The target is an acetyltransferase from Streptomyces.

Target sequence: MVGHIAVNSPQPEEEVARLWRETSGDDDSHIGVLARLFVAREARKASVGKLLMEAATAFARERHLRLVLEVLTKDAAAIRLYERLGWQRIGEAVHTFGGKQVDAVCFVAPA

Starting minibinder sequence: QSSKKPKQIIFQLGGRTIFFLMYGGEVDEEVLESALEGFSKSAKEKIKNVFKSYKTPKEIIKELSKLFKNEKDFFAYAAN

All structures and binding changes described here were predicted by computer, not measured at the bench.

The first round paired G15S with E26Q. Binder loop residues Gly15 and Glu26 made backbone hydrogen bonds to the target's Ser9 and Met1, respectively. With both edits, predicted affinity was conserved, and the parent sequence stayed. Ser15 kept one of two bonds to Ser9, while Gln26 only grazed Met1.

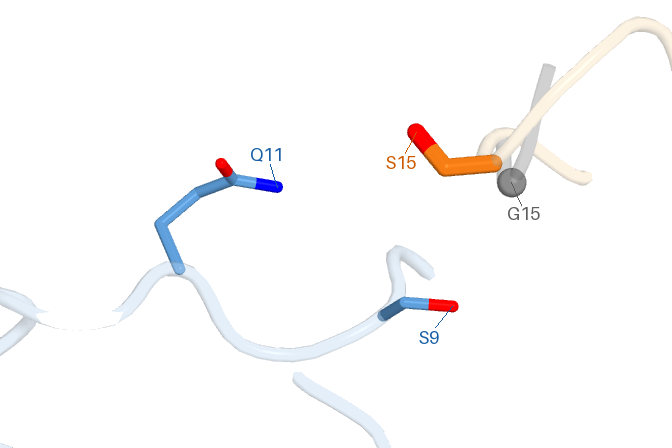
G15S near target Ser9 and Gln11, with the old side chain gray, the new one orange and target residues blue. Each close-up shows one of several predicted models, with close polar atoms joined by dashes; the description keeps to bonds found in a majority of the models.

Round two tried F19I in the binder's second strand, where Phe19 paired backbones with target Ile5 and lay against Ile5, Val7, Ala55, Ala56 and Phe59. The edit yielded a binder predicted to grip more firmly, and it was carried forward. Ile19 kept the pairing and the packing on Ile5 and both alanines, while binder Pro6 and Ile10 reached target Leu51 and Phe59. A more compact, strand-favoring side chain may have let the surfaces settle together.

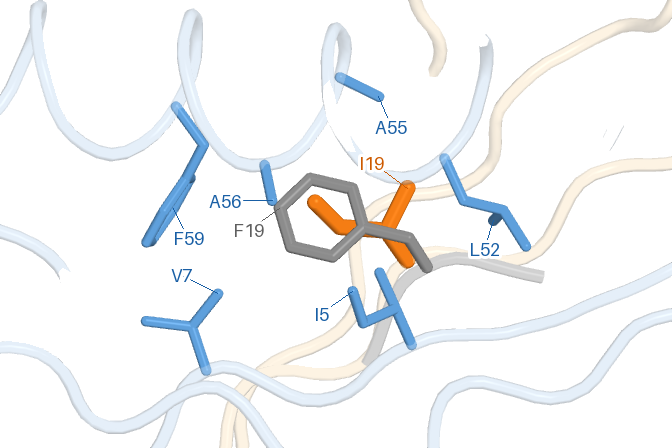
F19I among target Ile5, Val7, Leu52, Ala55, Ala56 and Phe59.

Next came R16K with V27I. Binder Arg16 brushed target Val7 and Asn8, and Val27 brushed Met1. This binder was expected to bind as strongly as the parent sequence, which was retained. Lys16 remained peripheral, and Ile27 packed on Met1 to no evident benefit.

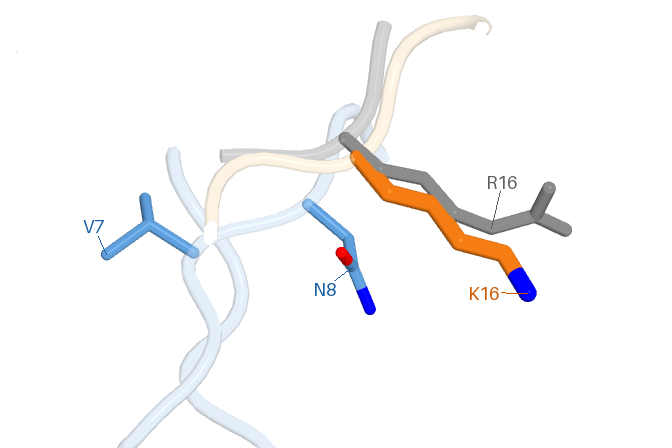
R16K beside target Val7 and Asn8.

M22L altered a second-strand residue resting on target Met1. Modelled binding was about as tight as before, and the edit was dropped. Leu22 made the same contact, suggesting that either hydrophobic side chain served.

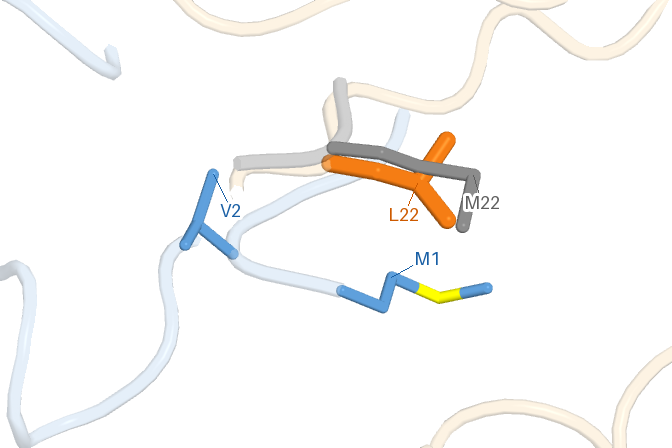
M22L beside target Met1 and Val2.

I19V shortened the isoleucine lying against target Ile5, Ala55 and Ala56. It was predicted to reduce affinity, so Ile19 stayed. Valine held on to Ile5 but lost both alanines; one carbon shorter, it probably could not span the gap from the target's strand to its helix.

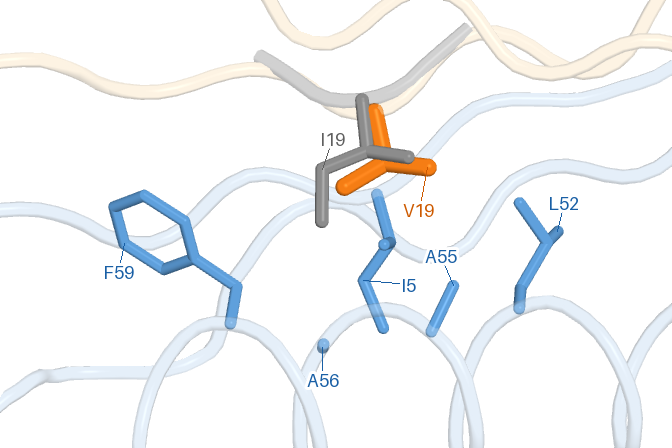
I19V among target Ile5, Leu52, Ala55, Ala56 and Phe59.

Round six made Q8L in the binder's first strand, where Gln8 skimmed target Ala55. Computed affinity was essentially unchanged, and the parent sequence stood. Leu8 packed on Ala55, but a salt bridge from binder Glu37 to target Arg36 disappeared.

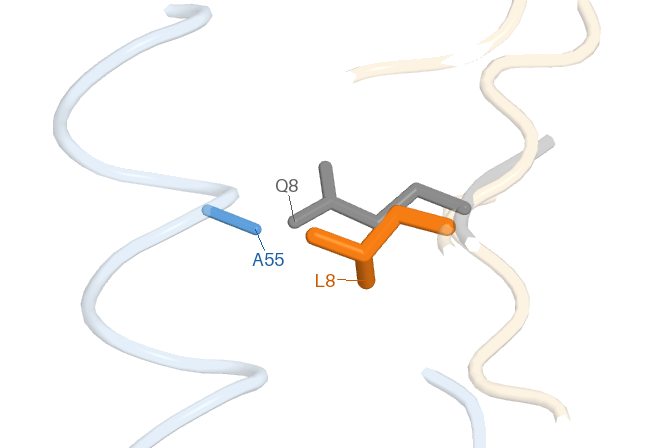
Q8L beside target Ala55.

In the same strand, I10T replaced the isoleucine leaning on target Phe59. It yielded a binder with much the same predicted grip and was not kept. The smaller, polar Thr10 had no lasting contact, so this packing seemed dispensable.

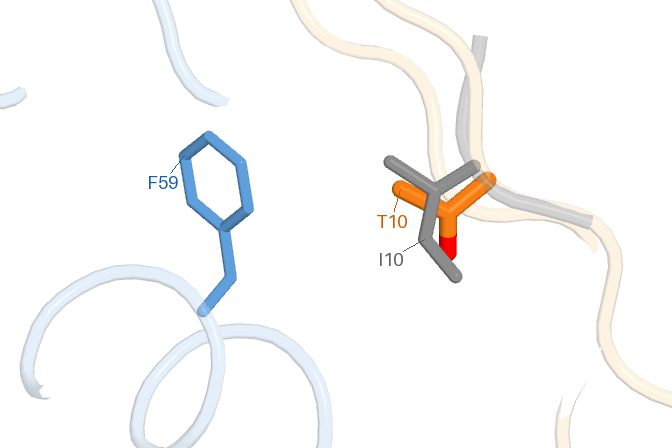
I10T beside target Phe59.

F20W and Y77F were tested together. Binder Phe20 sat on target Met1, while Tyr77, in the third strand, lightly touched Phe59 and Arg63. This binder was predicted to bind more weakly than the parent sequence and was discarded. Trp20 still met Met1, and Phe77 grazed only Arg63. Either the bulkier ring or the missing hydroxyl could have been responsible.

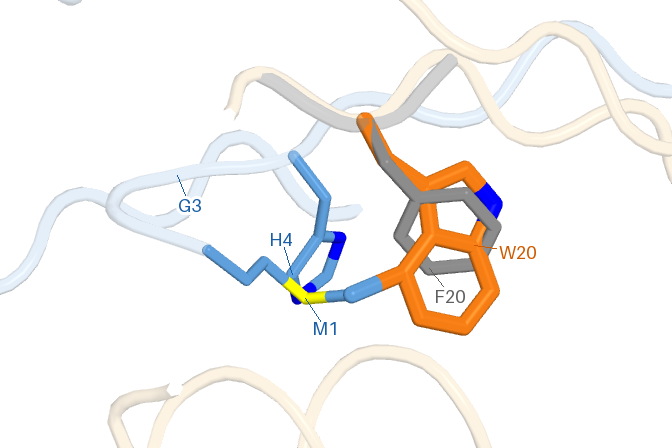
F20W near target Met1, Gly3 and His4.

L21A trimmed a second-strand leucine that hydrogen-bonded through its backbone to target Val2 and Gly3 and packed on Leu51 and Leu52. The model had it binding more tightly, and it became the parent sequence. Ala21 kept the hydrogen bonds and Leu52, gave up Leu51 and packed on Gly3, while binder Ile19 gained Leu52. Removing bulk likely let the paired strands sit closer.

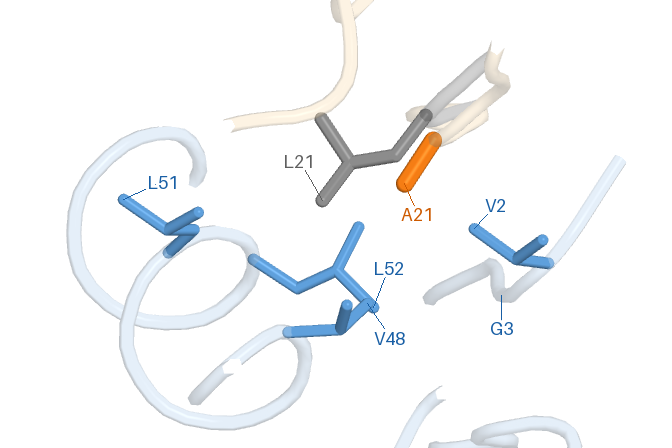
L21A among target Val2, Gly3, Val48, Leu51 and Leu52.

I10Y put an aromatic ring where binder Ile10 met target Phe59. It was neutral for predicted affinity and was set aside. Tyr10 also packed on Phe59; like threonine, it suggested a tolerant position.

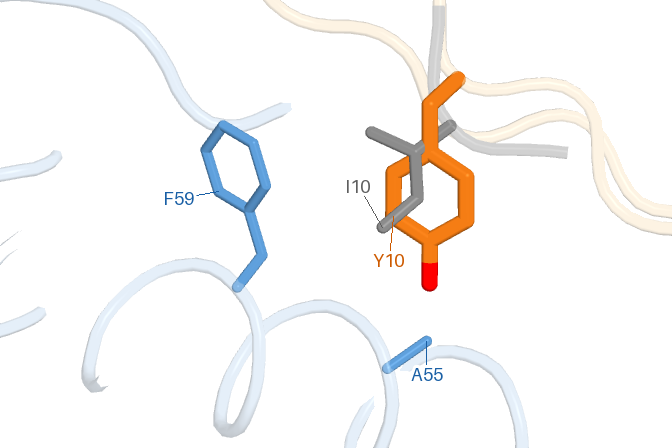
I10Y near target Ala55 and Phe59.

Round eleven moved to the binder's first helix with S34N, where Ser34 had only glancing contact with target His4 and Arg36. Predicted affinity was compromised, and the parent sequence was unchanged. Asn34 hydrogen-bonded to His4 and packed on Phe38, but binder Thr17, Ile19 and Ala21 each lost some packing, and binder Asp28 approached the like-charged target Glu42. The new bond may have come at the expense of the strand's fit.

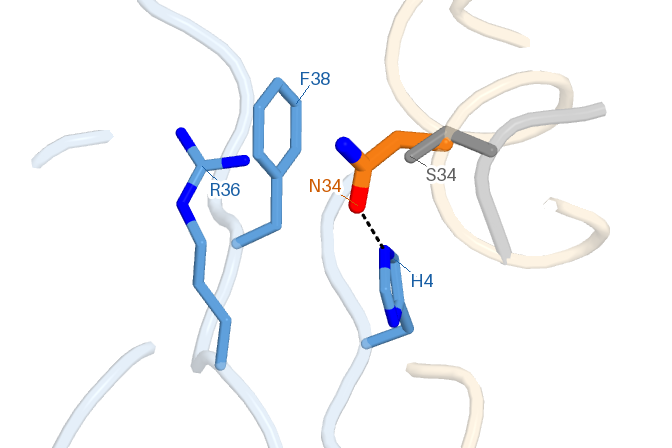
S34N near target His4, Arg36 and Phe38.

I18S changed a second-strand residue that just reached target His4, Ile5 and Ala6. The resulting binder was expected to hold about as firmly as the parent sequence, and was not adopted. Ser18 packed against and hydrogen-bonded to His4, perhaps offset by packing lost at binder Thr17 and Ile19.

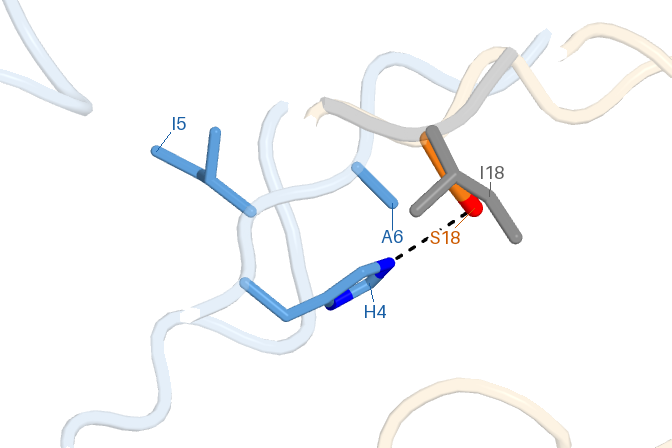
I18S beside target His4, Ile5 and Ala6.

Round thirteen combined I18S and S34N, replacing two binder residues that both grazed target His4. This binder was predicted to bind more strongly, and both edits were carried forward. Ser18 took the hydrogen bond to His4, Asn34 packed on Phe38, and binder Thr17 and Ala21 kept their packing. Neither edit had helped alone. Plausibly, with serine satisfying the histidine, asparagine could settle on Phe38 without disturbing the strand.

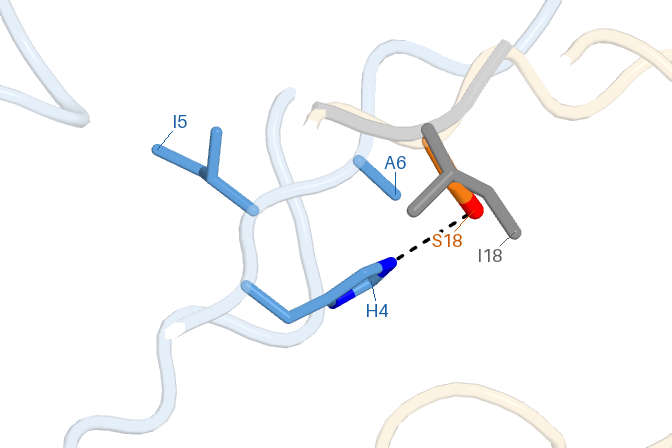
I18S, made alongside S34N, beside target His4, Ile5 and Ala6.

E37H replaced the binder loop glutamate that packed on and formed a salt bridge with target Arg36. Modelled binding matched that of the parent sequence, which remained in place. His37 still lay against Arg36, so the charge pair apparently contributed little.

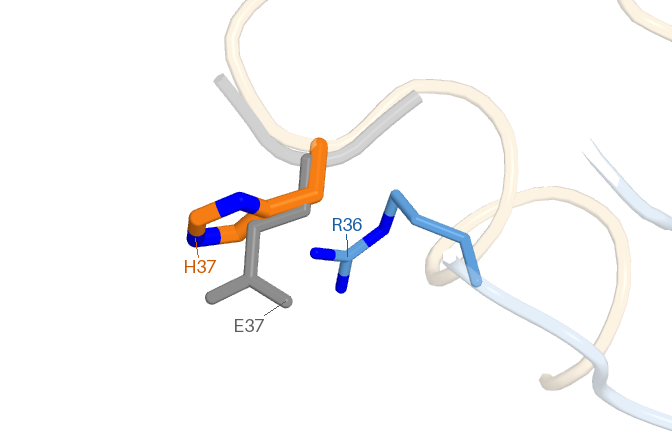
E37H beside target Arg36.

Q8L returned on the current parent sequence, whose Gln8 still skimmed target Ala55. This time it was predicted to enhance affinity, and it was kept. Leu8 itself only brushed Leu52 and Ala55, but binder Ile19 regained Leu52, Tyr23 reached Val48 and Glu26 packed on Val2. The benefit seemed indirect and dependent on the intervening edits, though the contacts did not show how.

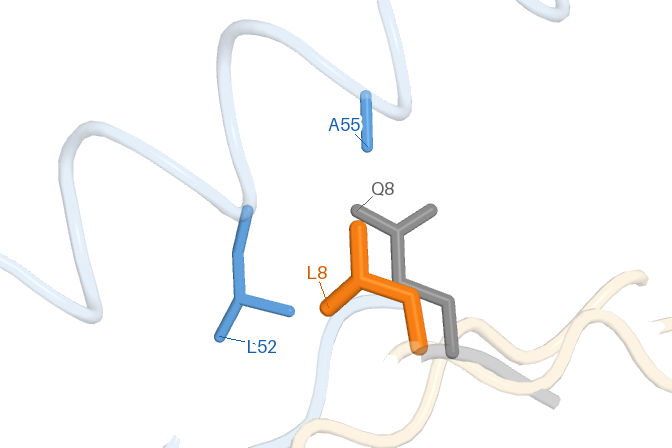
Q8L near target Leu52 and Ala55.

K5L altered a binder loop lysine with no persistent target contact. Computed affinity was conserved, and the edit was left behind. Leu5 found target Leu51, but binder Met22 and Tyr23 lost Met1 and Val48, possibly an even trade.

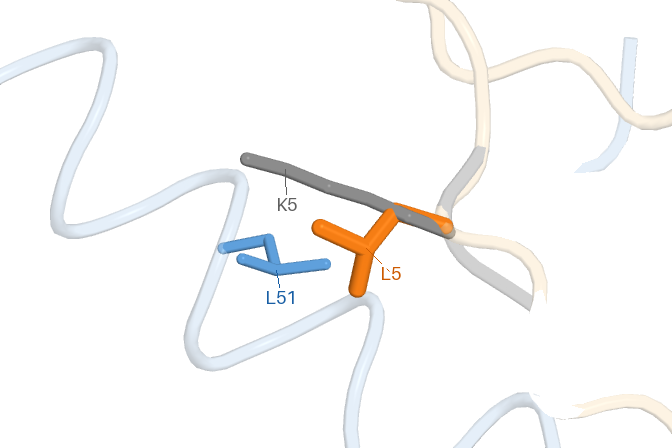
K5L beside target Leu51.

Y23I replaced the binder loop tyrosine covering target Val2 and Val48. It yielded a binder predicted to grip just as firmly, so the parent sequence stood. Ile23 touched only Val2, and binder Leu8 picked up Leu51; the ring appeared unnecessary.

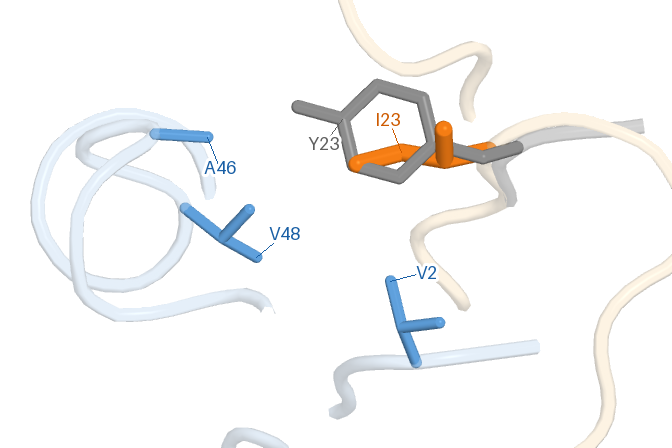
Y23I near target Val2, Ala46 and Val48.

Round eighteen combined Q1A with I19M. Binder Gln1 had no stable contact, whereas Ile19 packed on target Ile5, Leu52, Ala55 and Ala56. This binder was predicted to bind more weakly and was rejected. Ala1 stayed clear of the target, while Met19 traded Leu52 for Phe59 and displaced binder Ile10's contact there. Methionine, like phenylalanine, may have been too long, though it was not tested alone.

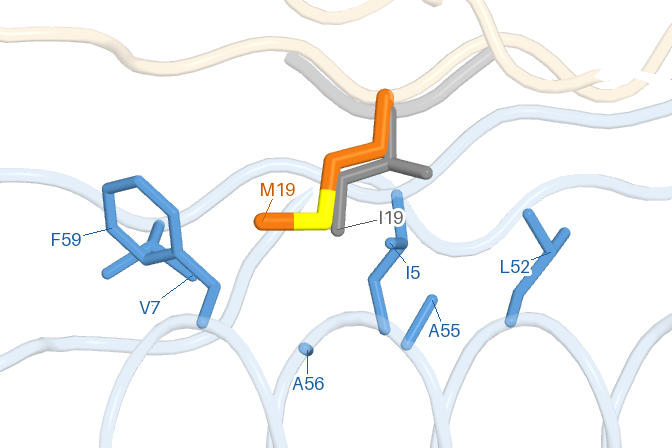
I19M among target Ile5, Val7, Leu52, Ala55, Ala56 and Phe59.

The best design came from round fifteen and carried Q8L, I18S, F19I, L21A and S34N. Its predicted binding was far better than that of the starting design, with a confidently modelled interface.

Final sequence: QSSKKPKLIIFQLGGRTSIFAMYGGEVDEEVLENALEGFSKSAKEKIKNVFKSYKTPKEIIKELSKLFKNEKDFFAYAAN

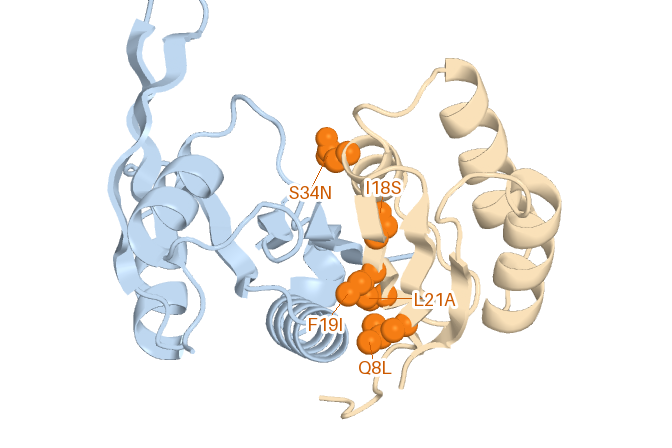
The final complex, with the target pale blue, the binder pale orange and side chains that differ from the start as orange spheres.

For this target, the predictions favor a binder strand that pairs with the target's N-terminal strand, with binder residues 17, 19 and 21 bonding to the backbone of Val7, Ile5, Gly3 and Val2. The side chains facing the target's helix need to be hydrophobic and closely sized: isoleucine at 19, against Ile5, Leu52, Ala55 and Ala56, and alanine at 21, against Gly3 and Leu52. On the strand's other face, the models favor a small polar serine at 18 for target His4, together with asparagine at 34 on Phe38, while binder Phe20 and Val31 cover target Met1. Leucine at 8 was favored only once these were in place.

The predictions argue against phenylalanine, valine and probably methionine at 19, leucine at 21, and Asn34 without Ser18, with the F20W and Y77F pair also disfavored. Binder positions 5, 10, 22, 23 and 37 tolerated the edits tried, and simply adding a contact at the rim was seldom expected to tighten binding.